The starting design was a 112-residue nanobody set against a mostly helical face of RnpM, the RNase P modulator from Adlercreutzia. Every structure and binding effect described here was predicted by computation, not measured.

Target sequence: MPIQTNKRQRTCISCGATREKGGLFRIVRPAEGPVAFDGSGRRSGRGAYVCSGACLAAARKTRKLERALRCKVTDEDYDRVLRELALAEASEQNEE

Starting binder: EVQLVESGGGLVQAGGSLRLSCVASGITLSDYTLAWYRQPPGNERDWVATIVESLTIYADSVKGRFTVSRDNAKNTLYLQMNSLEPEDTATYYCWDDNRKIWGQGTLVTVSS

Numbering is sequential along each chain, not by an antibody scheme, and swaps always concern the binder. Its CDR2 residues Val52, Leu55 and Ile57, with framework Trp47, covered the target's Leu82, Arg83, Ala86, Leu87 and Ala90. Around this patch, binder Asp31, Glu53 and Lys100 formed salt bridges with target Lys61, Arg60 and Glu89, respectively. This design was the first incumbent, the best so far, on which swaps were made and judged.

## Variant 1

If Asp31→Gly and Leu55→Tyr were made, the prediction ran, the binder would bind worse. Glycine removed the charge that paired with target Lys61, while tyrosine put a larger ring where leucine had met target Arg83. No reliable pose emerged to show which mattered, and both swaps were dropped.

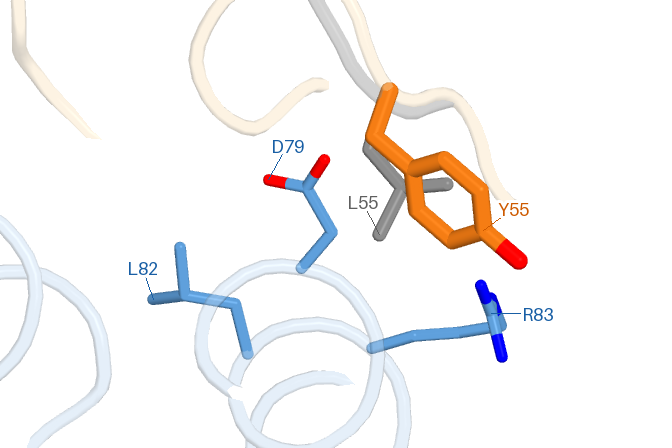
Leu55→Tyr overlaid on the earlier pose, with the old side chain gray, the new one orange, and target Asp79, Leu82 and Arg83 blue. In every panel, a dashed line is a polar contact in that particular model; the text follows the consensus of the predictions, so the two can differ.

## Variant 2

Our model estimated that Asp31→Ala with Asn98→Gly diminished binding. The variant could not be placed with confidence, but shortening these side chains plausibly cost the bridge to target Lys61 and the packing against target Ala54.

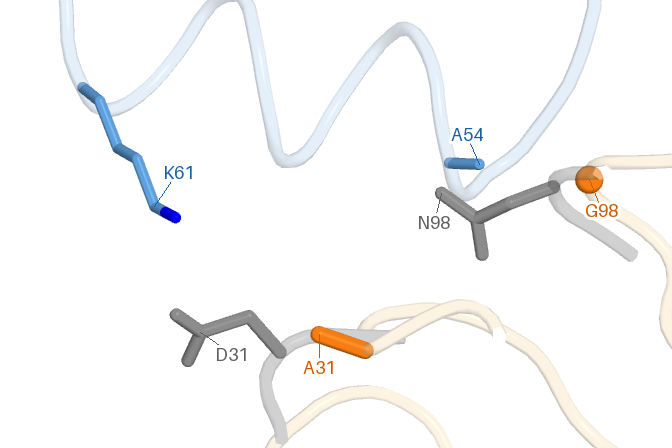
Asn98→Gly and Asp31→Ala with target Ala54 and Lys61.

## Variant 3

With Glu53→Asp, Trp95→Pro and Asp97→Asn, the binder was predicted to bind far more avidly. Glu53 had reached target Arg60 but also lay near the like charge of target Asp79. The shorter aspartate instead rested against target Ala57 and hydrogen-bonded to target Tyr78. In CDR3, Asp97 had sat near the target's acidic Glu89, whereas neutral Asn97 hydrogen-bonded to target Gln93. Pro95 gave up tryptophan's packing on that glutamine.

Elsewhere, binder Thr33 gained hydrogen bonds to the target's Gly53 backbone and Glu89, while binder Asp31 lost its salt bridge. Relief of two charge repulsions is a reasonable explanation, though no single swap can take the credit. All three were carried into the new incumbent.

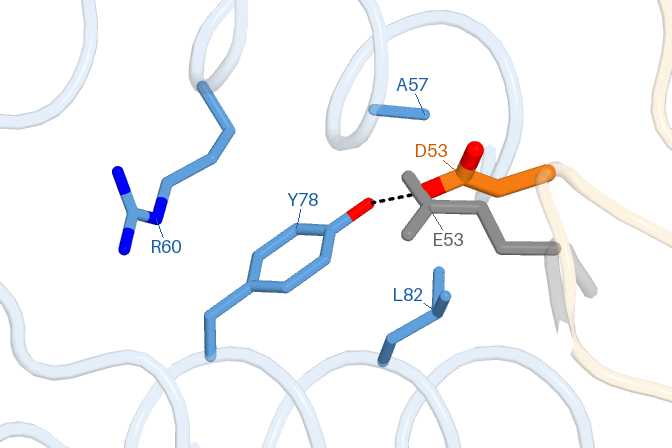
Glu53→Asp among target Ala57, Arg60, Tyr78 and Leu82.

## Variant 4

Modelled engagement of the target by the Asp53→Thr, Leu55→Phe variant waned sharply, and no dependable pose was found. Threonine lacks the carboxylate that had suited target Tyr78, and a rigid phenyl ring may have fitted poorly where leucine lay on target Leu82 and Arg83.

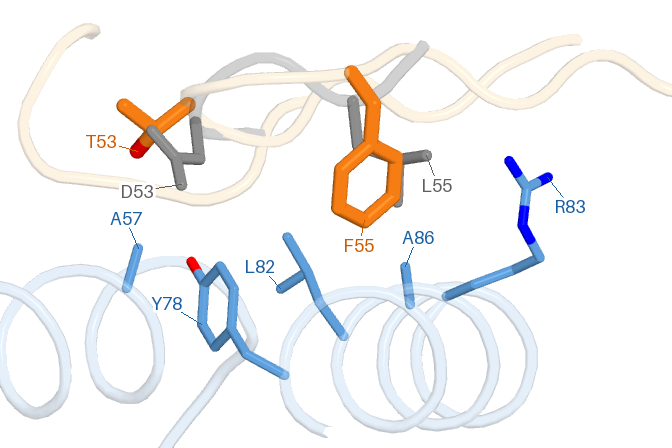
Leu55→Phe and Asp53→Thr overlaid on the earlier pose near target Ala57, Tyr78, Leu82 and Arg83.

## Variant 5

Against the incumbent, the Thr33→Phe, Leu55→Ile, Ile57→Leu variant lost heavily on predicted affinity. In CDR1, Thr33 had hydrogen-bonded to the target's Gly53 and Ala54 backbone and to its Glu89. Phenylalanine, which has no hydroxyl, merely pressed against them. Ile55 kept leucine's partners and added target Asp79, while Leu57 kept isoleucine's.

Binder Asp53 also traded its packing on target Ala57 for a bridge to target Arg60, and binder Tyr37 lost a hydrogen bond to the backbone of target Ala90. The missing bonds at position 33 seem the likeliest cause, although that swap was not isolated.

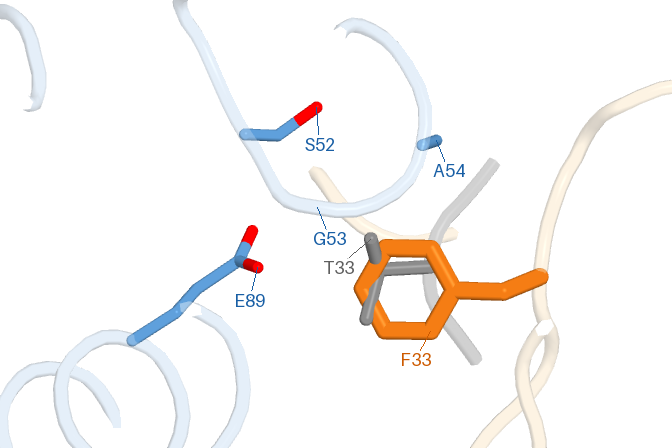
Thr33→Phe beside target Ser52, Gly53, Ala54 and Glu89.

## Variant 6

Following Asp31→Ser, Asp53→Ser and Asn97→Arg, the binder was expected to bind much less tightly. Position 31 only grazed target Ala54, before and after. Ser53 lost the hydrogen bond to target Tyr78 and scarcely reached target Ala57, and binder Thr33 lost its bond to target Gly53. Arg97 exchanged hydrogen bonds with target Gln93 for salt bridges to target Glu89 and Glu92. Such bridges compete with water, and here they apparently could not repay the losses.

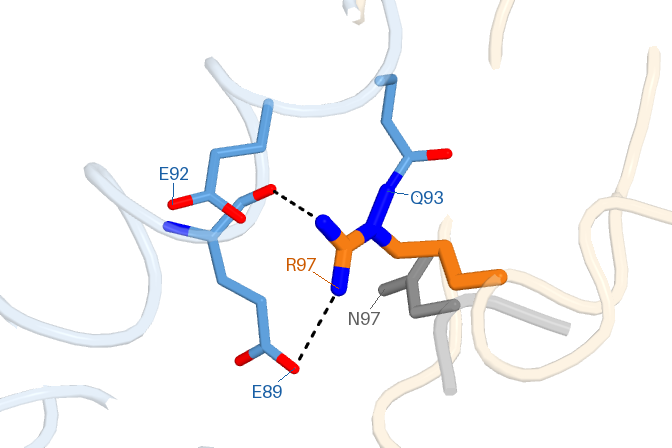
Asn97→Arg with target Glu89, Glu92 and Gln93.

## Variant 7

If Asp31→Ile and Asp53→Val were made, the binder would, by computation, bind far worse. Its placement was uncertain. Since Asp31 had hardly touched the target, suspicion falls on Val53, whose side chain cannot hydrogen-bond to target Tyr78.

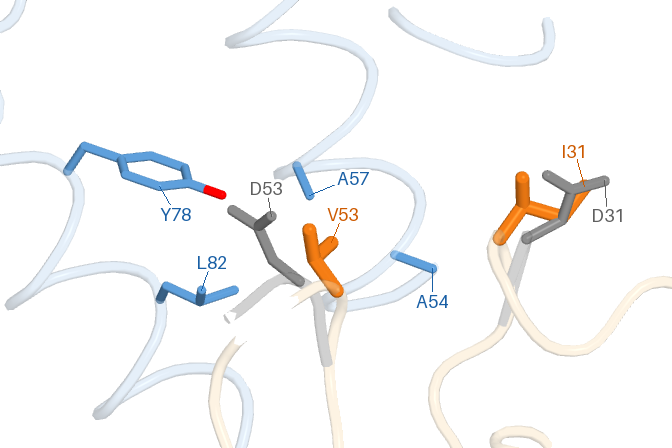
Asp53→Val and Asp31→Ile overlaid on the earlier pose near target Ala54, Ala57, Tyr78 and Leu82.

## Variant 8

Our model estimated that Val52→Met with Leu55→Arg greatly diminished binding. Val52 had nestled against target Gly53, Ala54 and Leu82, with Leu55 on target Leu82 and Arg83. The binder now sat differently: Met52 met target Ala57, Arg60 and Leu82, while Arg55 bridged to target Asp79 but approached the positive Arg60. The longer side chains may not have fitted the earlier arrangement.

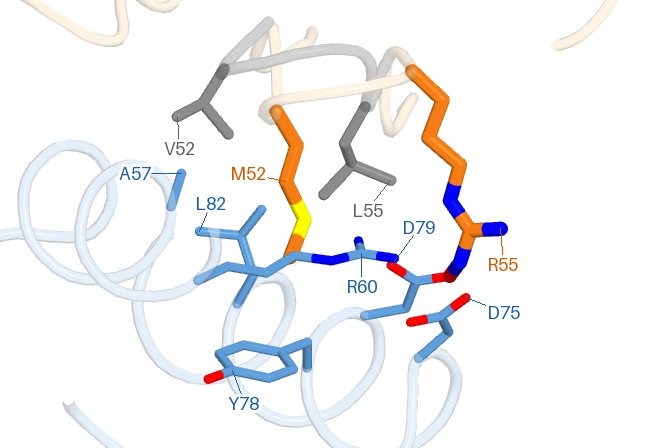
Val52→Met and Leu55→Arg, with the old binder overlaid on the new pose, near target Ala57, Arg60, Asp79 and Leu82.

## Variant 9

With Ile57→Leu and Lys100→His, the binder was predicted to bind more avidly. Ile57 had touched target Arg83, Ala86 and Leu87, but leucine kept only Leu87. Lys100 had by now only brushed target Gln93, and histidine made no lasting contact. These contacts do not explain the gain. Both swaps entered the incumbent, and the result suggests that Leu57 had not been the main trouble in variant 5.

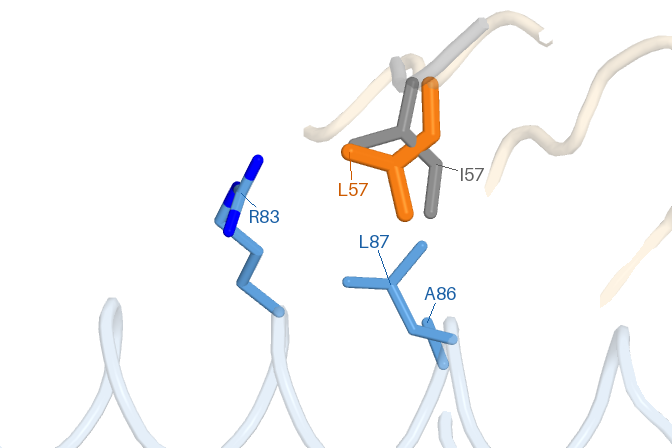
Ile57→Leu beside target Arg83, Ala86 and Leu87.

## Variant 10

Computed engagement by the Tyr32→Asn, Arg99→Ala variant waned. Position 32 skimmed target Ala54 with either side chain, and position 99 had no stable partner on the target. Yet binder Thr33 lost its hydrogen bond to the backbone of target Gly53, so the replaced residues may have helped hold the binding loops in shape.

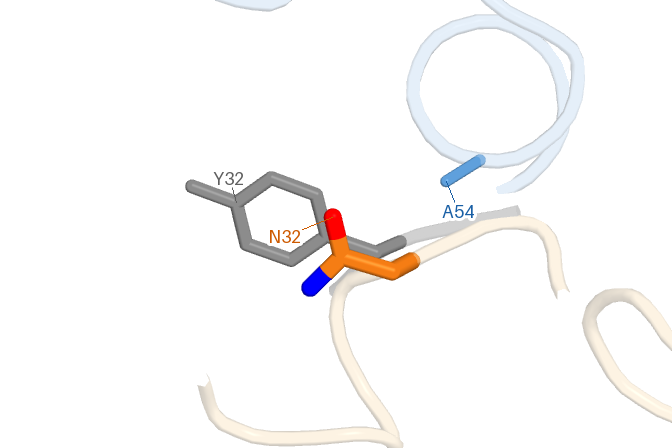
Tyr32→Asn beside target Ala54.

## Variant 11

Against the incumbent, the Thr33→Val, Asp53→Leu, Asn97→Asp variant lost by a wide margin on predicted affinity. No trustworthy pose was obtained. In the incumbent, Asp53 had a salt bridge to target Lys61 as well as its contacts with target Ala57 and Tyr78, and leucine could offer only packing. Valine replaced the hydroxyl of Thr33 with a methyl group, and Asp97 restored a negative charge where asparagine had lightly touched target Glu89. Any of these could have hurt.

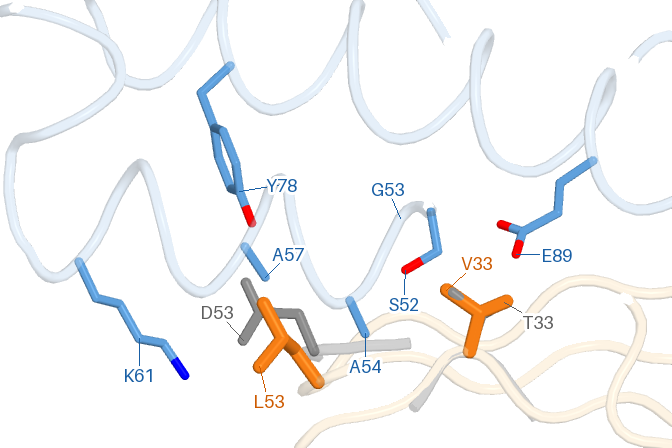
Thr33→Val and Asp53→Leu overlaid on the earlier pose near target Gly53, Ala54, Lys61, Tyr78 and Glu89.

## Variant 12

Following Leu57→Val and Arg99→Leu, the binder was expected to bind far less tightly, and its position could not be settled. Valine may have been too short to reach target Leu87. Arg99 had no persistent target contact, but both variants that replaced it fell behind, so an indirect role is possible.

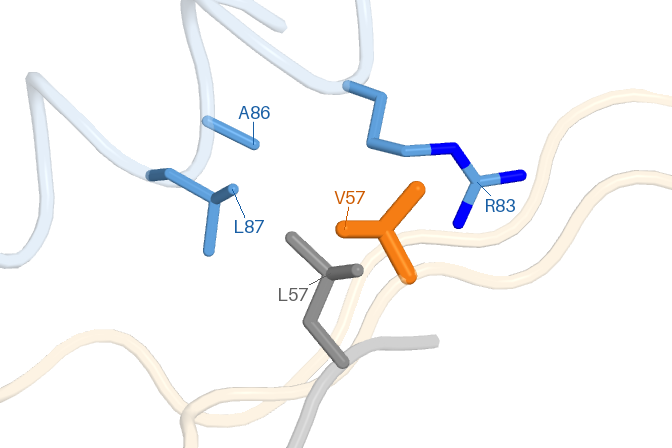
Leu57→Val with target Arg83, Ala86 and Leu87.

## Variant 13

If Asp31→Asn, Thr50→Asn and Leu55→Lys were made, the model indicated, binding would be far worse. Asp31 had been marginal, and Thr50 only brushed target Ala86 and Ala90. Lysine brought a positive charge to where leucine had packed against target Leu82 and the positive Arg83. Repulsion is plausible, but there was no firm pose to confirm it.

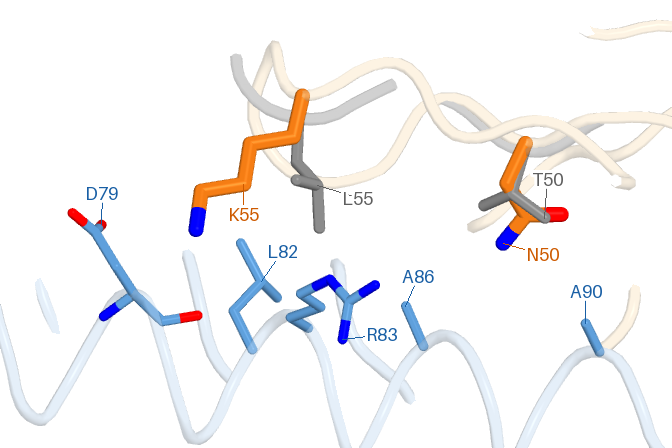
Leu55→Lys and Thr50→Asn overlaid on the earlier pose near target Leu82, Arg83, Ala86 and Ala90.

## Variant 14

Our model estimated that Tyr32→Phe with Asp53→Tyr severely diminished binding, leaving the pose unresolved. The first swap removed only a hydroxyl at the edge of the interface. The second seems more damaging, since it put a bulky neutral ring where a small acid had linked target Lys61 and Tyr78.

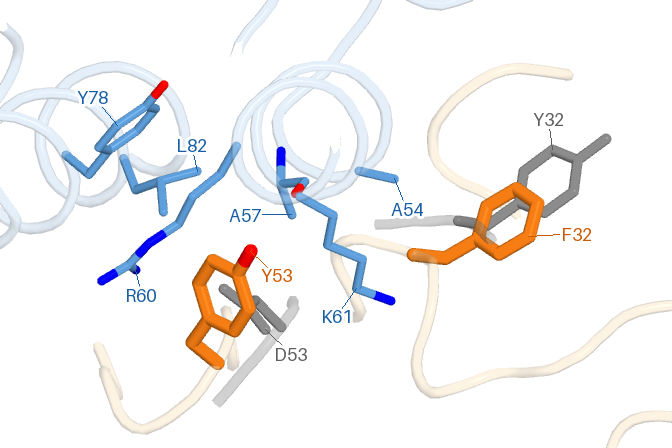
Asp53→Tyr and Tyr32→Phe among target Ala54, Ala57, Lys61 and Tyr78.

## Variant 15

With Thr33→Arg and Asp53→Gly, the binder was predicted to bind much less avidly. No convincing pose emerged. Arginine could in principle pair with target Glu89, but was probably too large for threonine's place against the target backbone. Glycine left no side chain for target Lys61 or Tyr78.

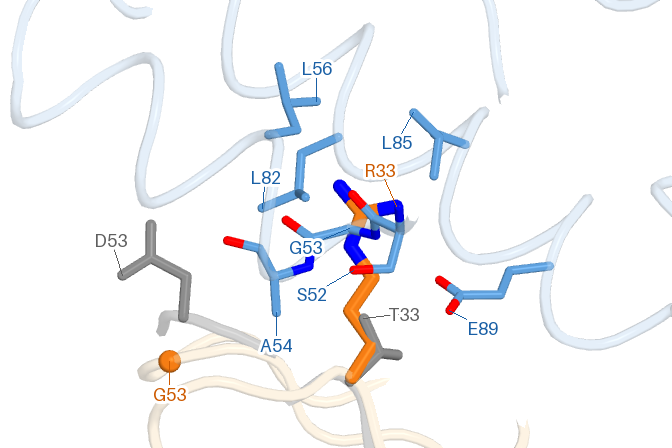
Thr33→Arg and Asp53→Gly overlaid on the earlier pose near target Gly53, Ala54, Leu82 and Glu89.

## Variant 16

Predicted engagement by the Thr33→Val, Asp53→Leu variant waned steeply, again without a reliable pose. This repeated variant 11 with Asn97 left intact, so the pair alone sufficed for a large loss. Both swaps roughly preserved shape while removing polar groups, which suggests that hydrogen bonding or charge mattered at one or both sites.

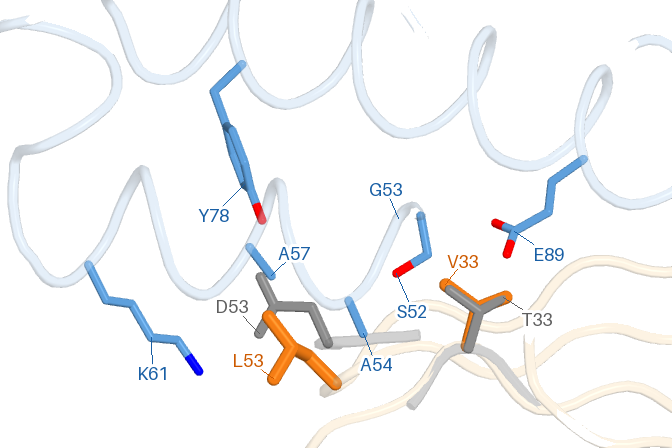
Thr33→Val and Asp53→Leu overlaid on the earlier pose among target Gly53, Ala54, Ala57, Lys61, Tyr78 and Glu89.

## The resulting design

Variant 9 was the best overall, carrying Glu53→Asp, Ile57→Leu, Trp95→Pro, Asp97→Asn and Lys100→His. Its predicted binding was far better than the starting design's, with moderate confidence in the modelled interface.

Final binder: EVQLVESGGGLVQAGGSLRLSCVASGITLSDYTLAWYRQPPGNERDWVATIVDSLTLYADSVKGRFTVSRDNAKNTLYLQMNSLEPEDTATYYCPDNNRHIWGQGTLVTVSS

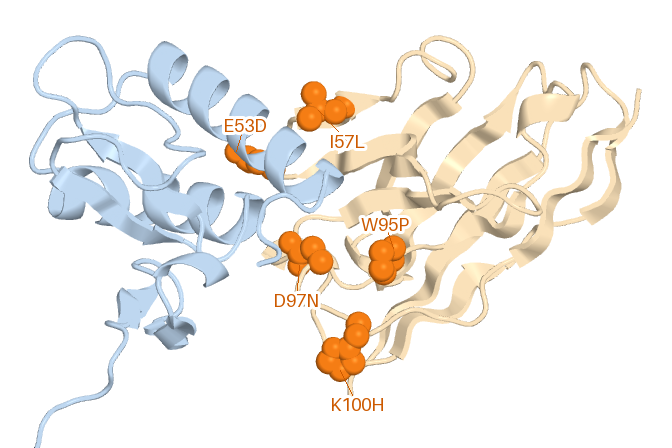
The whole final complex, with the target pale blue, the binder pale orange and side chains that differ from the start as orange spheres.

The predictions favor two small polar anchors on the binder. Threonine at 33 bonded to the target's Gly53 and Ala54 backbone and its Glu89, while aspartate at 53 met target Ala57, Lys61 and Tyr78. Every variant that replaced either fared far worse, though always with more than one swap. Beside them, the predictions favor modest aliphatic side chains, Val52, Leu55 and Leu57, over target Leu82, Arg83 and Leu87. Framework Trp47 and Tyr37, never varied, extended the interface to target Ala90.

The predictions also lean toward a neutral residue at binder position 97, near target Glu89, and toward keeping binder Tyr32 and Arg99 despite their scant contact. They argue against bulky or nonpolar replacements for the anchors, rings or positive charges at binder position 55, and new salt bridges gained at the expense of the anchors' hydrogen bonds.